Shaping a nanobody against an Arthrobacter HNH endonuclease

The binder, a nanobody, covers a stretch of helix, strand and loop where the target's hydrophobic side chains lie among charged ones. That target is an HNH endonuclease from an unclassified Arthrobacter, possibly just one domain. All structures and binding effects here are computed and would need confirming by experiment.

Target: MSKNTGFTKAQKIAITARDLDCVIHGAGGDCVGDLVHHHRKGRGHGGVKSRNRVANGLLVCSRWNDLVESMPDLAEQARMNGWKVRSDLEIDTRPVYIPRIGRFVYLDDEGHYTDLQHNIITSQEAA

Starting nanobody: QVQLQESGGGLVQAGGSLRLSCAASGSDDGIYGAGWYRQAPGKEREFVATIYVNGLTIYADSVKGRFTISRDNAKNTVYLQMNSLKPEDTAVYYCAVKIVDEGNVAIIQYYWGQGTQVTVSS

In silico complex, binder last:
């Protein structure tokens, strides 16, 4: 299984505490398999800041994580929602749709959802 | 392995109330989150409510204001208080929990109960 092995334990804890559940399916329970820590931007020319950042991680179910690269409709949805980031784009400029709260947010390296002004968005029910 | 025991289902008239319970046993690992889901005959399973270890609760729009999820950490038990029940709430209700290995946060495991029937008559 394709588990992301690059995050530290502290980073995995932060991603989990931030996302709470599979980002793809939210709290809905349509997930197949356990939850894993997905890299939004894979290995490539992402610069020296490295792919192992909390802002690059998402909590997702293992089935989605295994299929996203091989199924064109999942790959396109992932790009549209910021769940995958193209190698030529910067993680910090690409917002992420979080179905649990019903909006696009930015991710920081401290385990928060933020707006463009870096204000922390508190976890609430969908708006 | 984790085992879940749901209880509290039954037959109730519209406008009535029920309280579901889900008791978890069989693991020393911490329950990270717990929730309720439901499935009516011929329909896909749908989310009802969840509560996380940090106290955050999330409800489906169809139950907001009528259902309340809560937990008792000392008893490893999750509750769903269902008020103002409607015939469309009729379904089998499933408890689900998410477990995090405190020693190694590599994955978060899902566990599902067997379900309890709730029937709301008009």
């Amino acid at each position: 299984m394709s588990k992301n092995t690059g995050f530290t334990k502290a980073q995995k804890i932060a991603i989990t505490a931030r996302d709470l559940d599979c980002v793809i399916h939210g709290a809905g329970g349509d997930c197949v398999g356990d939850l894993v820590h997905h890299h939004r931007k894979g290995r490539g020319h992402g610069g020296v800041k490295s792919r192992n950042r909390v802002a690059n991680g998402l909590l997702v179910c293992s089935r989605w994580n295994d299929l996203v690269e091989s199924m064109p409709d999942l790959a396109e949805q992932a790009r549209m929602n910021g769940w995958k980031v193209r190698s030529d784009l910067e993680i910090d400029t690409r917002p992420v749709y979080i179905p649990r709260i019903g909006r696009f947010v930015y991710l920081d390296d401290e385990g928060h959802y933020t707006d463009l002004q870096h204000n922390i968005i508190t976890s609430q029910e969908a708006a | 392995q984790v085992q879940l025991q749901e209880s509290g289902g039954g037959l109730v008239q519209a406008g009535g109330s029920l309280r579901l319970s889900c008791a978890a046993s069989g693991s020393d690992d911490g329950i990270y989150g717990a929730g309720w889901y439901r499935q009516a005959p011929g329909k896909e399973r749908e989310f009802v409510a969840t509560i996380y270890v940090n106290g955050l609760t999330i409800y489906a729009d169809s139950v907001k204001g009528r259902f309340t999820i809560s937990r008792d950490n000392a008893k490893n038990t999750v509750y769903l208080q269902m008020n103002s029940l409607k015939p469309e709430d009729t379904a089998v209700y499933y408890c689900a929990v998410k477990i995090v290995d405190e020693g190694n946060v590599a994955i978060i495991q899902y566990y599902w109960g067997q379900g309890t029937q709730v029937t709301v008559s008009s």

Numbering is sequential along each chain, not by an antibody scheme. Initially, the binder's CDR1 and CDR2 loops meet the target's Leu20, while CDR3 reaches its Lys9, Asp21, Asp34 and Leu35. Each design modifies the current lead, and its substitutions carry forward only if it takes the lead.

What would you expect Ala106Val in CDR3 to do to binding? Probably strengthen it, by prediction, and it becomes the current lead. Alanine only grazes the target's Lys12, Leu35 and His37, whereas valine rests against its Asp34. The larger side chain may fill spare room, though some contacts elsewhere disappear.

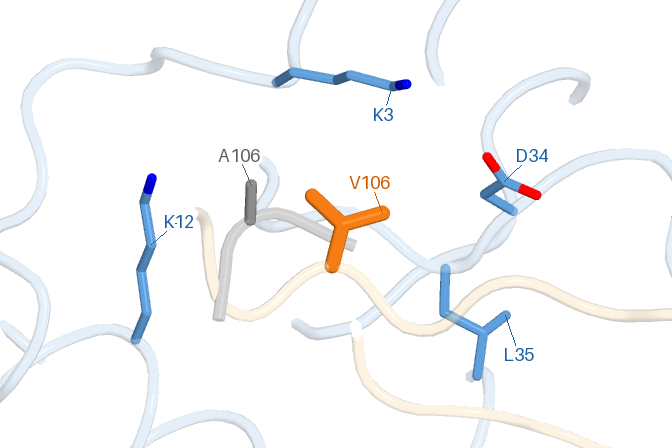
Ala106Val near the target's Lys12, Asp34 and Leu35, with the old side chain gray, the new one orange and target residues blue. Throughout, dashed lines are the polar contacts of just the one model drawn; the text follows the consensus of the predictions, so the two can differ.

Would Asn54Asp in CDR2 with Gln109Arg in CDR3 make a stronger or weaker candidate? Much weaker, the prediction says. The new aspartate forms a salt bridge with the target's Arg100, and the arginine with its Asp34. However, the binder moves, and its Tyr32 loses hydrogen bonds to the target's backbone at Thr16 and Leu20, which may outweigh those gains.

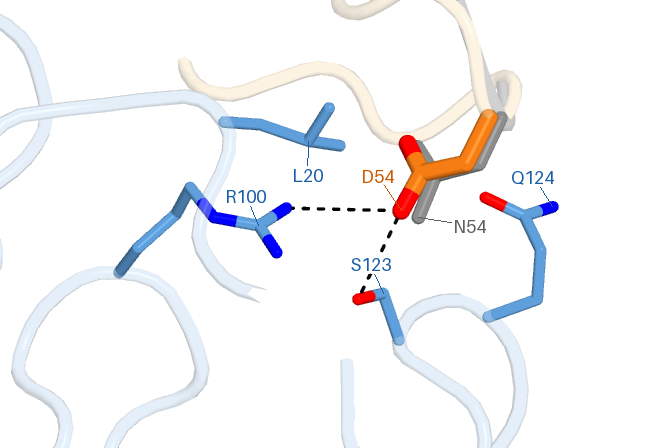
Asn54Asp by the target's Leu20, Arg100, Ser123 and Gln124, with the old binder overlaid on the new pose.

Do Lys98Leu, Val100Met and Glu102Leu, all in CDR3, enhance affinity over the current lead? No, predicted affinity falls sharply. Leucine at 98 trades a salt bridge with the target's Asp21 for contact with Asp21 and Leu35. Methionine reaches the target's Thr16, and the other leucine its Ile13. The binder again shifts and loses its Tyr32 hydrogen bonds, but no single substitution can be blamed.

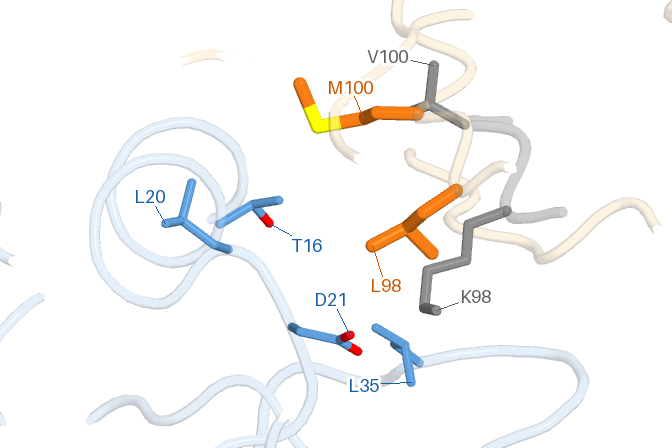
Lys98Leu and Val100Met beside the target's Thr16, Leu20, Asp21 and Leu35.

How does Asn54Asp alone affect complex formation? It is predicted to be strongly disfavored. Asparagine merely brushes the target's Leu20, while aspartate leans on it, pairs with Arg100 and hydrogen-bonds to Ser123. The binder's Tyr32 hydrogen bonds vanish as before, suggesting that this lead cannot satisfy both sites together.

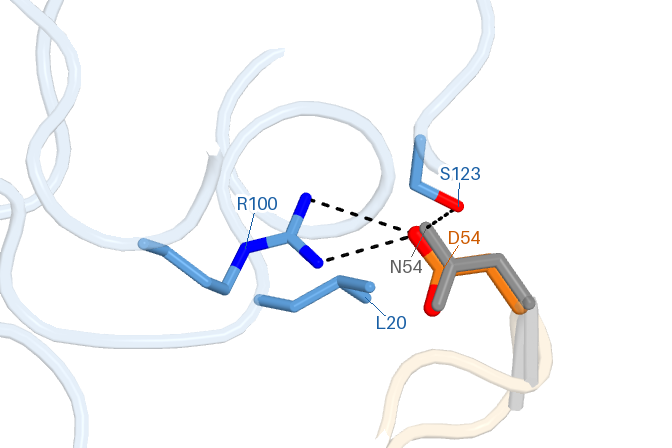
Asn54Asp with the target's Leu20, Arg100 and Ser123, the old binder superimposed on the new pose.

What should Asn54Asp, Ile108Val and Gln109Arg together do to binding? Weaken it, according to the model. Both new salt bridges return, and valine in CDR3 meets the target's Leu35 and Leu59, with a backbone hydrogen bond to Leu35. This may soften the setback, but the repositioned binder still lacks its Tyr32 hydrogen bonds.

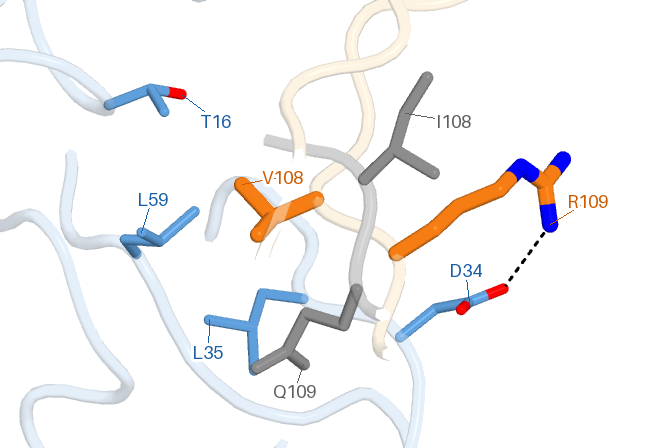
Ile108Val and Gln109Arg near the target's Thr16, Asp34, Leu35 and Leu59, with the old binder overlaid on the new pose.

Is a variant with Leu56Ile in CDR2 and Glu102Lys stronger or weaker? Far weaker, as computed. Isoleucine settles against the target's Leu20, which leucine only skimmed. Lysine, like glutamate, hardly reaches the target's Lys9. Repulsion between the lysines is possible, but the contacts do not explain so large a drop.

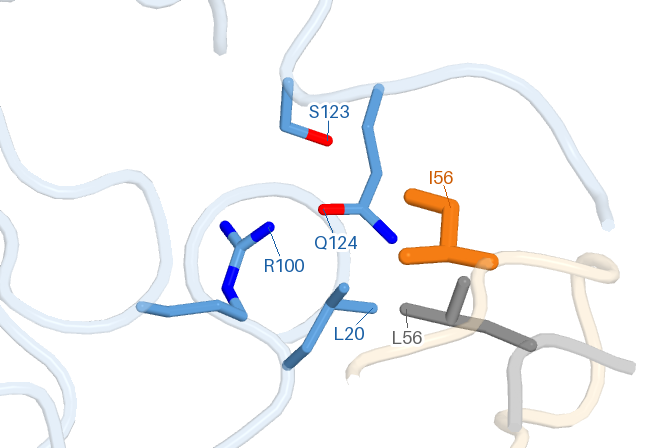
Leu56Ile among the target's Leu20, Arg100, Ser123 and Gln124.

Does Ile108Val by itself raise affinity? No, modelled affinity is diminished. The shorter side chain exchanges the target's Asp34 for Leu35, and the binder's Val105 leaves the target's Lys12. In this lead, valine may fill the space less well.

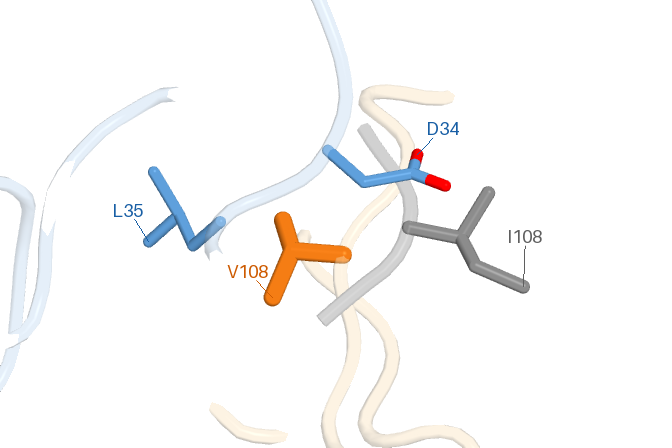
Ile108Val beside the target's Asp34 and Leu35.

What follows for complex formation from Tyr32Leu in CDR1 with Gln109Arg? It is predicted to be favored, and this design takes the lead. Leucine keeps tyrosine's contact with the target's Thr16 and Leu20, without the hydrogen bonds. Arginine swaps glutamine's contacts with the target's Gly33 and Leu35 for a salt bridge to Asp34. The binder resettles, perhaps more freely with the smaller leucine, though the credit cannot be divided.

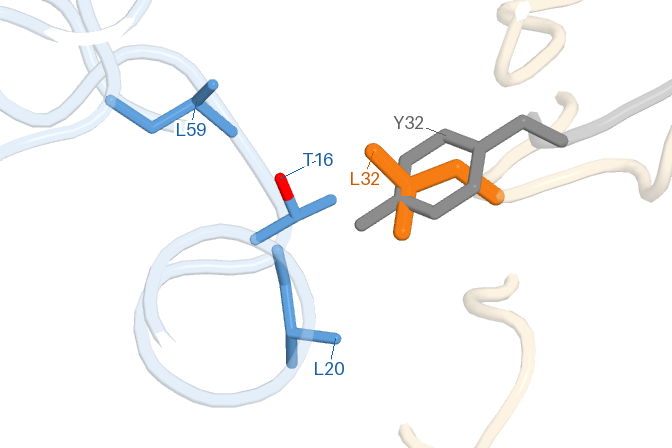
Tyr32Leu next to the target's Thr16, Leu20 and Leu59.

What would Arg109Thr do to binding strength? Probably reduce it, the calculation suggests. Short, neutral threonine scarcely reaches the target's Asp34, and the salt bridge is gone. The binder's Glu102 also loses its pairing with the target's Lys9. A long, positive side chain appears to suit position 109.

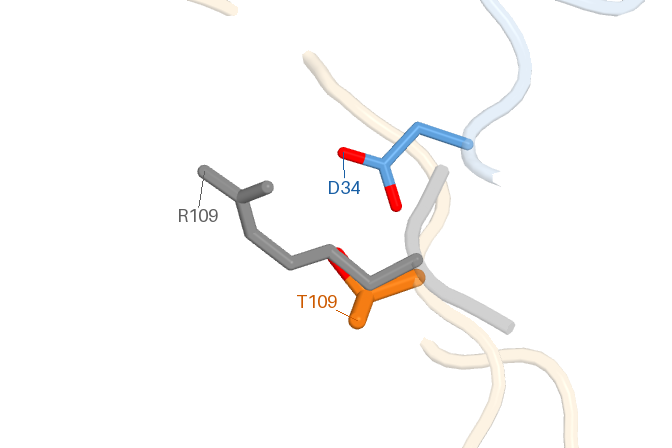
Arg109Thr facing the target's Asp34.

Would Val53Leu, Asn54Asp and Asn104Gly give a stronger or weaker candidate? A far weaker one is predicted. Leucine in CDR2 presses on the target's Leu20, and aspartate again engages its Arg100 and Ser123. Glycine in CDR3 gives up only a marginal contact, while the binder's Glu102 parts from the target's Lys9. These changes leave the size of the loss unexplained.

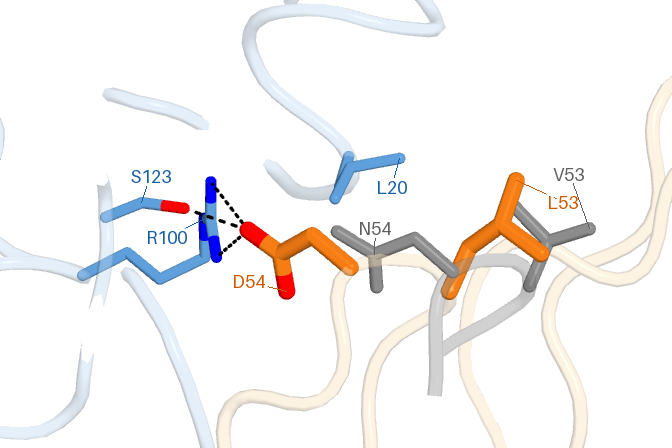
Val53Leu and Asn54Asp near the target's Leu20, Arg100 and Ser123.

Do Leu32Ile, Tyr52Phe and Ile108Gln improve affinity? No, the predicted outcome is much poorer, and the binder cannot be placed reliably. Phenylalanine lacks the hydroxyl with which the binder's CDR2 tyrosine can hydrogen-bond to the target's Asp21. Glutamine brings polarity where isoleucine met the target's Leu35 and Leu59, and position 32 branches differently. Any of these could contribute.

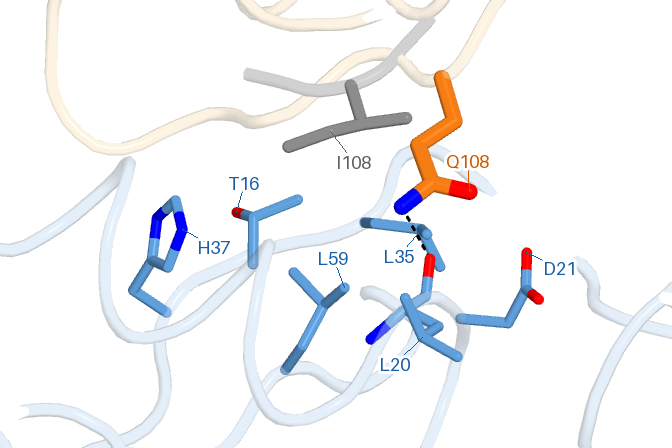
Ile108Gln shown with the target's Thr16, Asp21, Leu35 and Leu59.

How do Ile58Phe in CDR2 and Asn104Gly affect complex formation? They are predicted to leave it about the same, so the lead stands. Phenylalanine keeps isoleucine's contacts with the target's Ala27 and Arg100 but drops Glu125. Glycine replaces a residue that was hardly engaged.

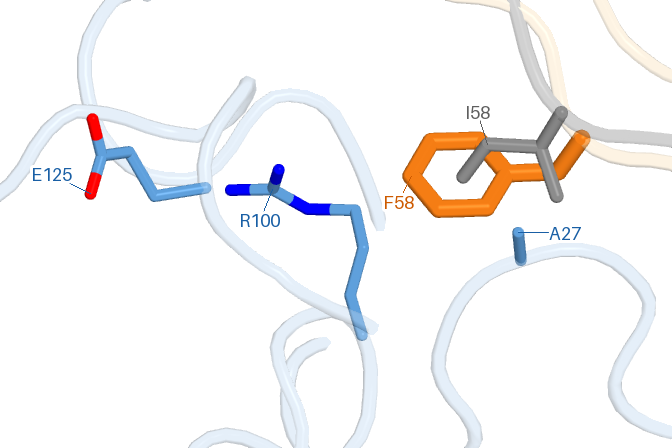
Ile58Phe beside the target's Ala27, Arg100 and Glu125.

What would you expect from Ile58Phe alone? Probably nothing, by prediction, and it is not kept. The ring makes the same contacts, and the binder's Tyr52 gains the target's Ala27 and Arg100 while its Glu102 loses the target's Lys9. Gains and losses may cancel, and Asn104Gly seems to have mattered little.

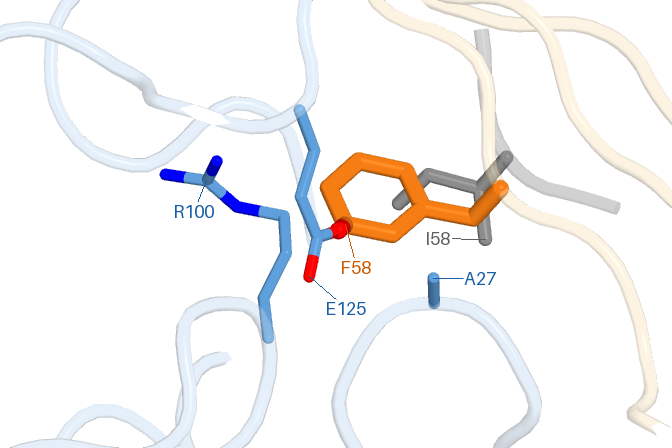
Ile58Phe on its own, with the target's Ala27, Arg100 and Glu125.

Is the Leu32Val, Ile107Ser and Ile108His variant stronger or weaker? Much weaker in the model, which finds no trustworthy placement. The original side chains lay against the target's Thr16, Leu20, Asp34, Leu35 and Leu59. Smaller or more polar replacements plausibly strip away too much hydrophobic contact.

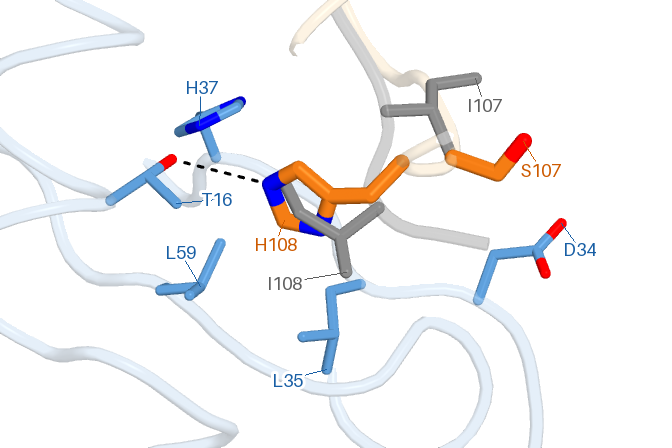
Ile107Ser and Ile108His shown with the target's Thr16, Asp34, Leu35 and Leu59.

Do Asn54Asp, Lys98Leu and Ile108Val enhance affinity? Yes, predicted affinity rises, making this the current lead. Aspartate engages the target's Arg100 and Ser123, leucine exchanges the Asp21 salt bridge for contact that extends to Leu35, and valine preserves isoleucine's contacts. Each appeared earlier in a losing design, so context evidently matters. With leucine at 32, there are no tyrosine hydrogen bonds to forfeit, but that was also true alongside Val53Leu, so it cannot be the whole explanation.

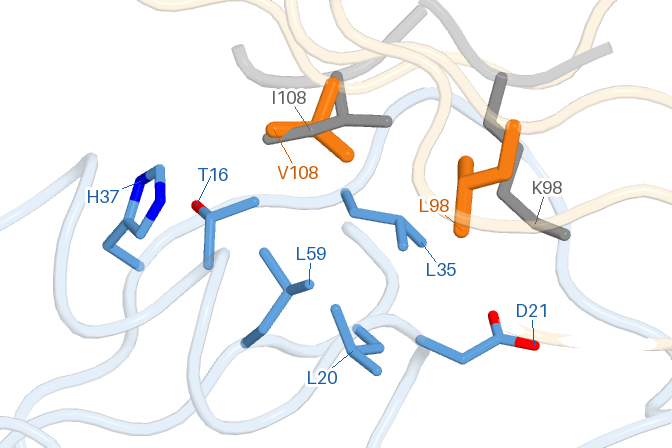
Lys98Leu and Ile108Val near the target's Thr16, Asp21, Leu35 and Leu59.

What does Ile58Phe do to complex formation in this lead? It is predicted to favor it, and the design takes over. Both side chains touch the target's Ala27 and Arg100, and the binder's framework Tyr37 gains a hydrogen bond to the target's Gly29 backbone. The ring may fit better now that the binder's Asp54 holds the target's Arg100.

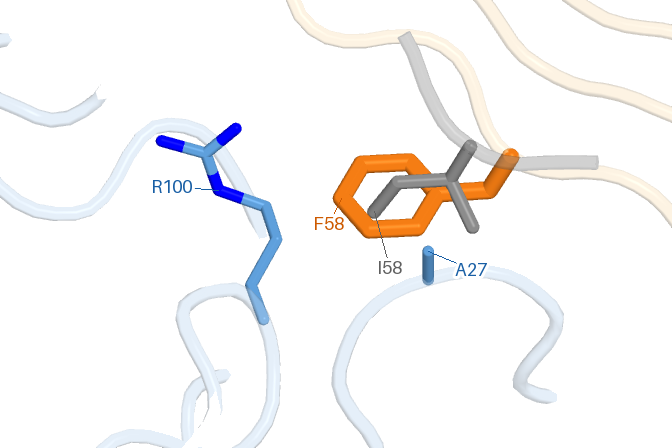
Ile58Phe against the target's Ala27 and Arg100.

What would Val108Met do to binding? Weaken it greatly, the model predicts. Valine nestles among the target's Thr16, Leu35 and Leu59, with a backbone hydrogen bond to Leu35. Methionine keeps no consistent contact, and the binder is displaced. Its long, unbranched chain may not fit this site.

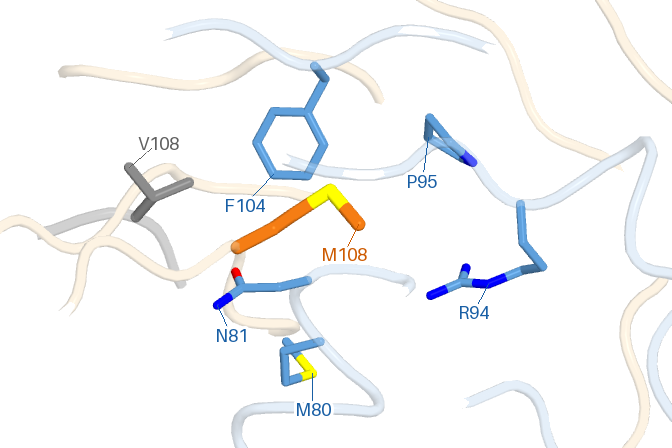
Val108Met with the target's Met80, Asn81, Arg94, Pro95 and Phe104, the old binder overlaid on the new pose.

The best design overall carries Tyr32Leu, Asn54Asp, Ile58Phe, Lys98Leu, Ala106Val, Ile108Val and Gln109Arg. It is predicted to bind far better than the start, with a confidently modelled interface.

Final nanobody: QVQLQESGGGLVQAGGSLRLSCAASGSDDGILGAGWYRQAPGKEREFVATIYVDGLTFYADSVKGRFTISRDNAKNTVYLQMNSLKPEDTAVYYCAVLIVDEGNVVIVRYYWGQGTQVTVSS

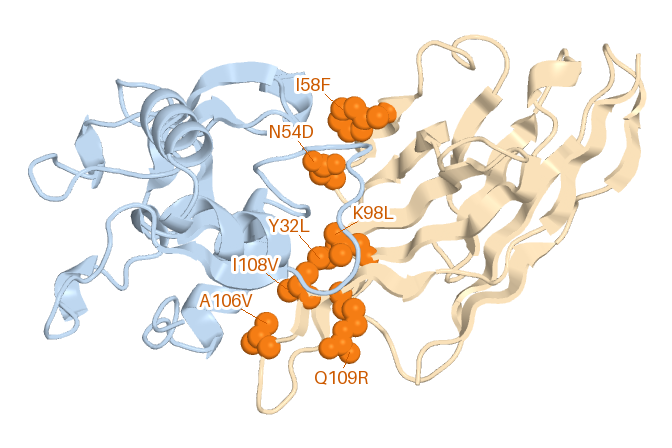
The whole final complex, with the target pale blue, the binder pale orange and side chains that differ from the start as orange spheres.

The predictions favor a hydrophobic center with polar partners around it. The binder's position 108 wants valine or isoleucine, depending on context, against the target's Thr16, Leu35 and Leu59. Leucine at binder position 32 covers the target's Thr16 and Leu20, and valine outdoes alanine at 106. The binder's Tyr52 and Tyr110 hydrogen-bond to the target's Asp21, and its Arg109 supplies a long, positive partner for the target's Asp34. Aspartate at 54 and phenylalanine at 58 suit the target's Arg100, and leucine at 98 its Leu35, but they help only in combination with other substitutions.

The predictions argue against methionine at 108, threonine at 109, and aspartate at 54 while tyrosine occupies 32. Polar residues at 108 also look risky, though they appear only alongside other changes. A new salt bridge is worth judging by what the rest of the interface gives up to make it.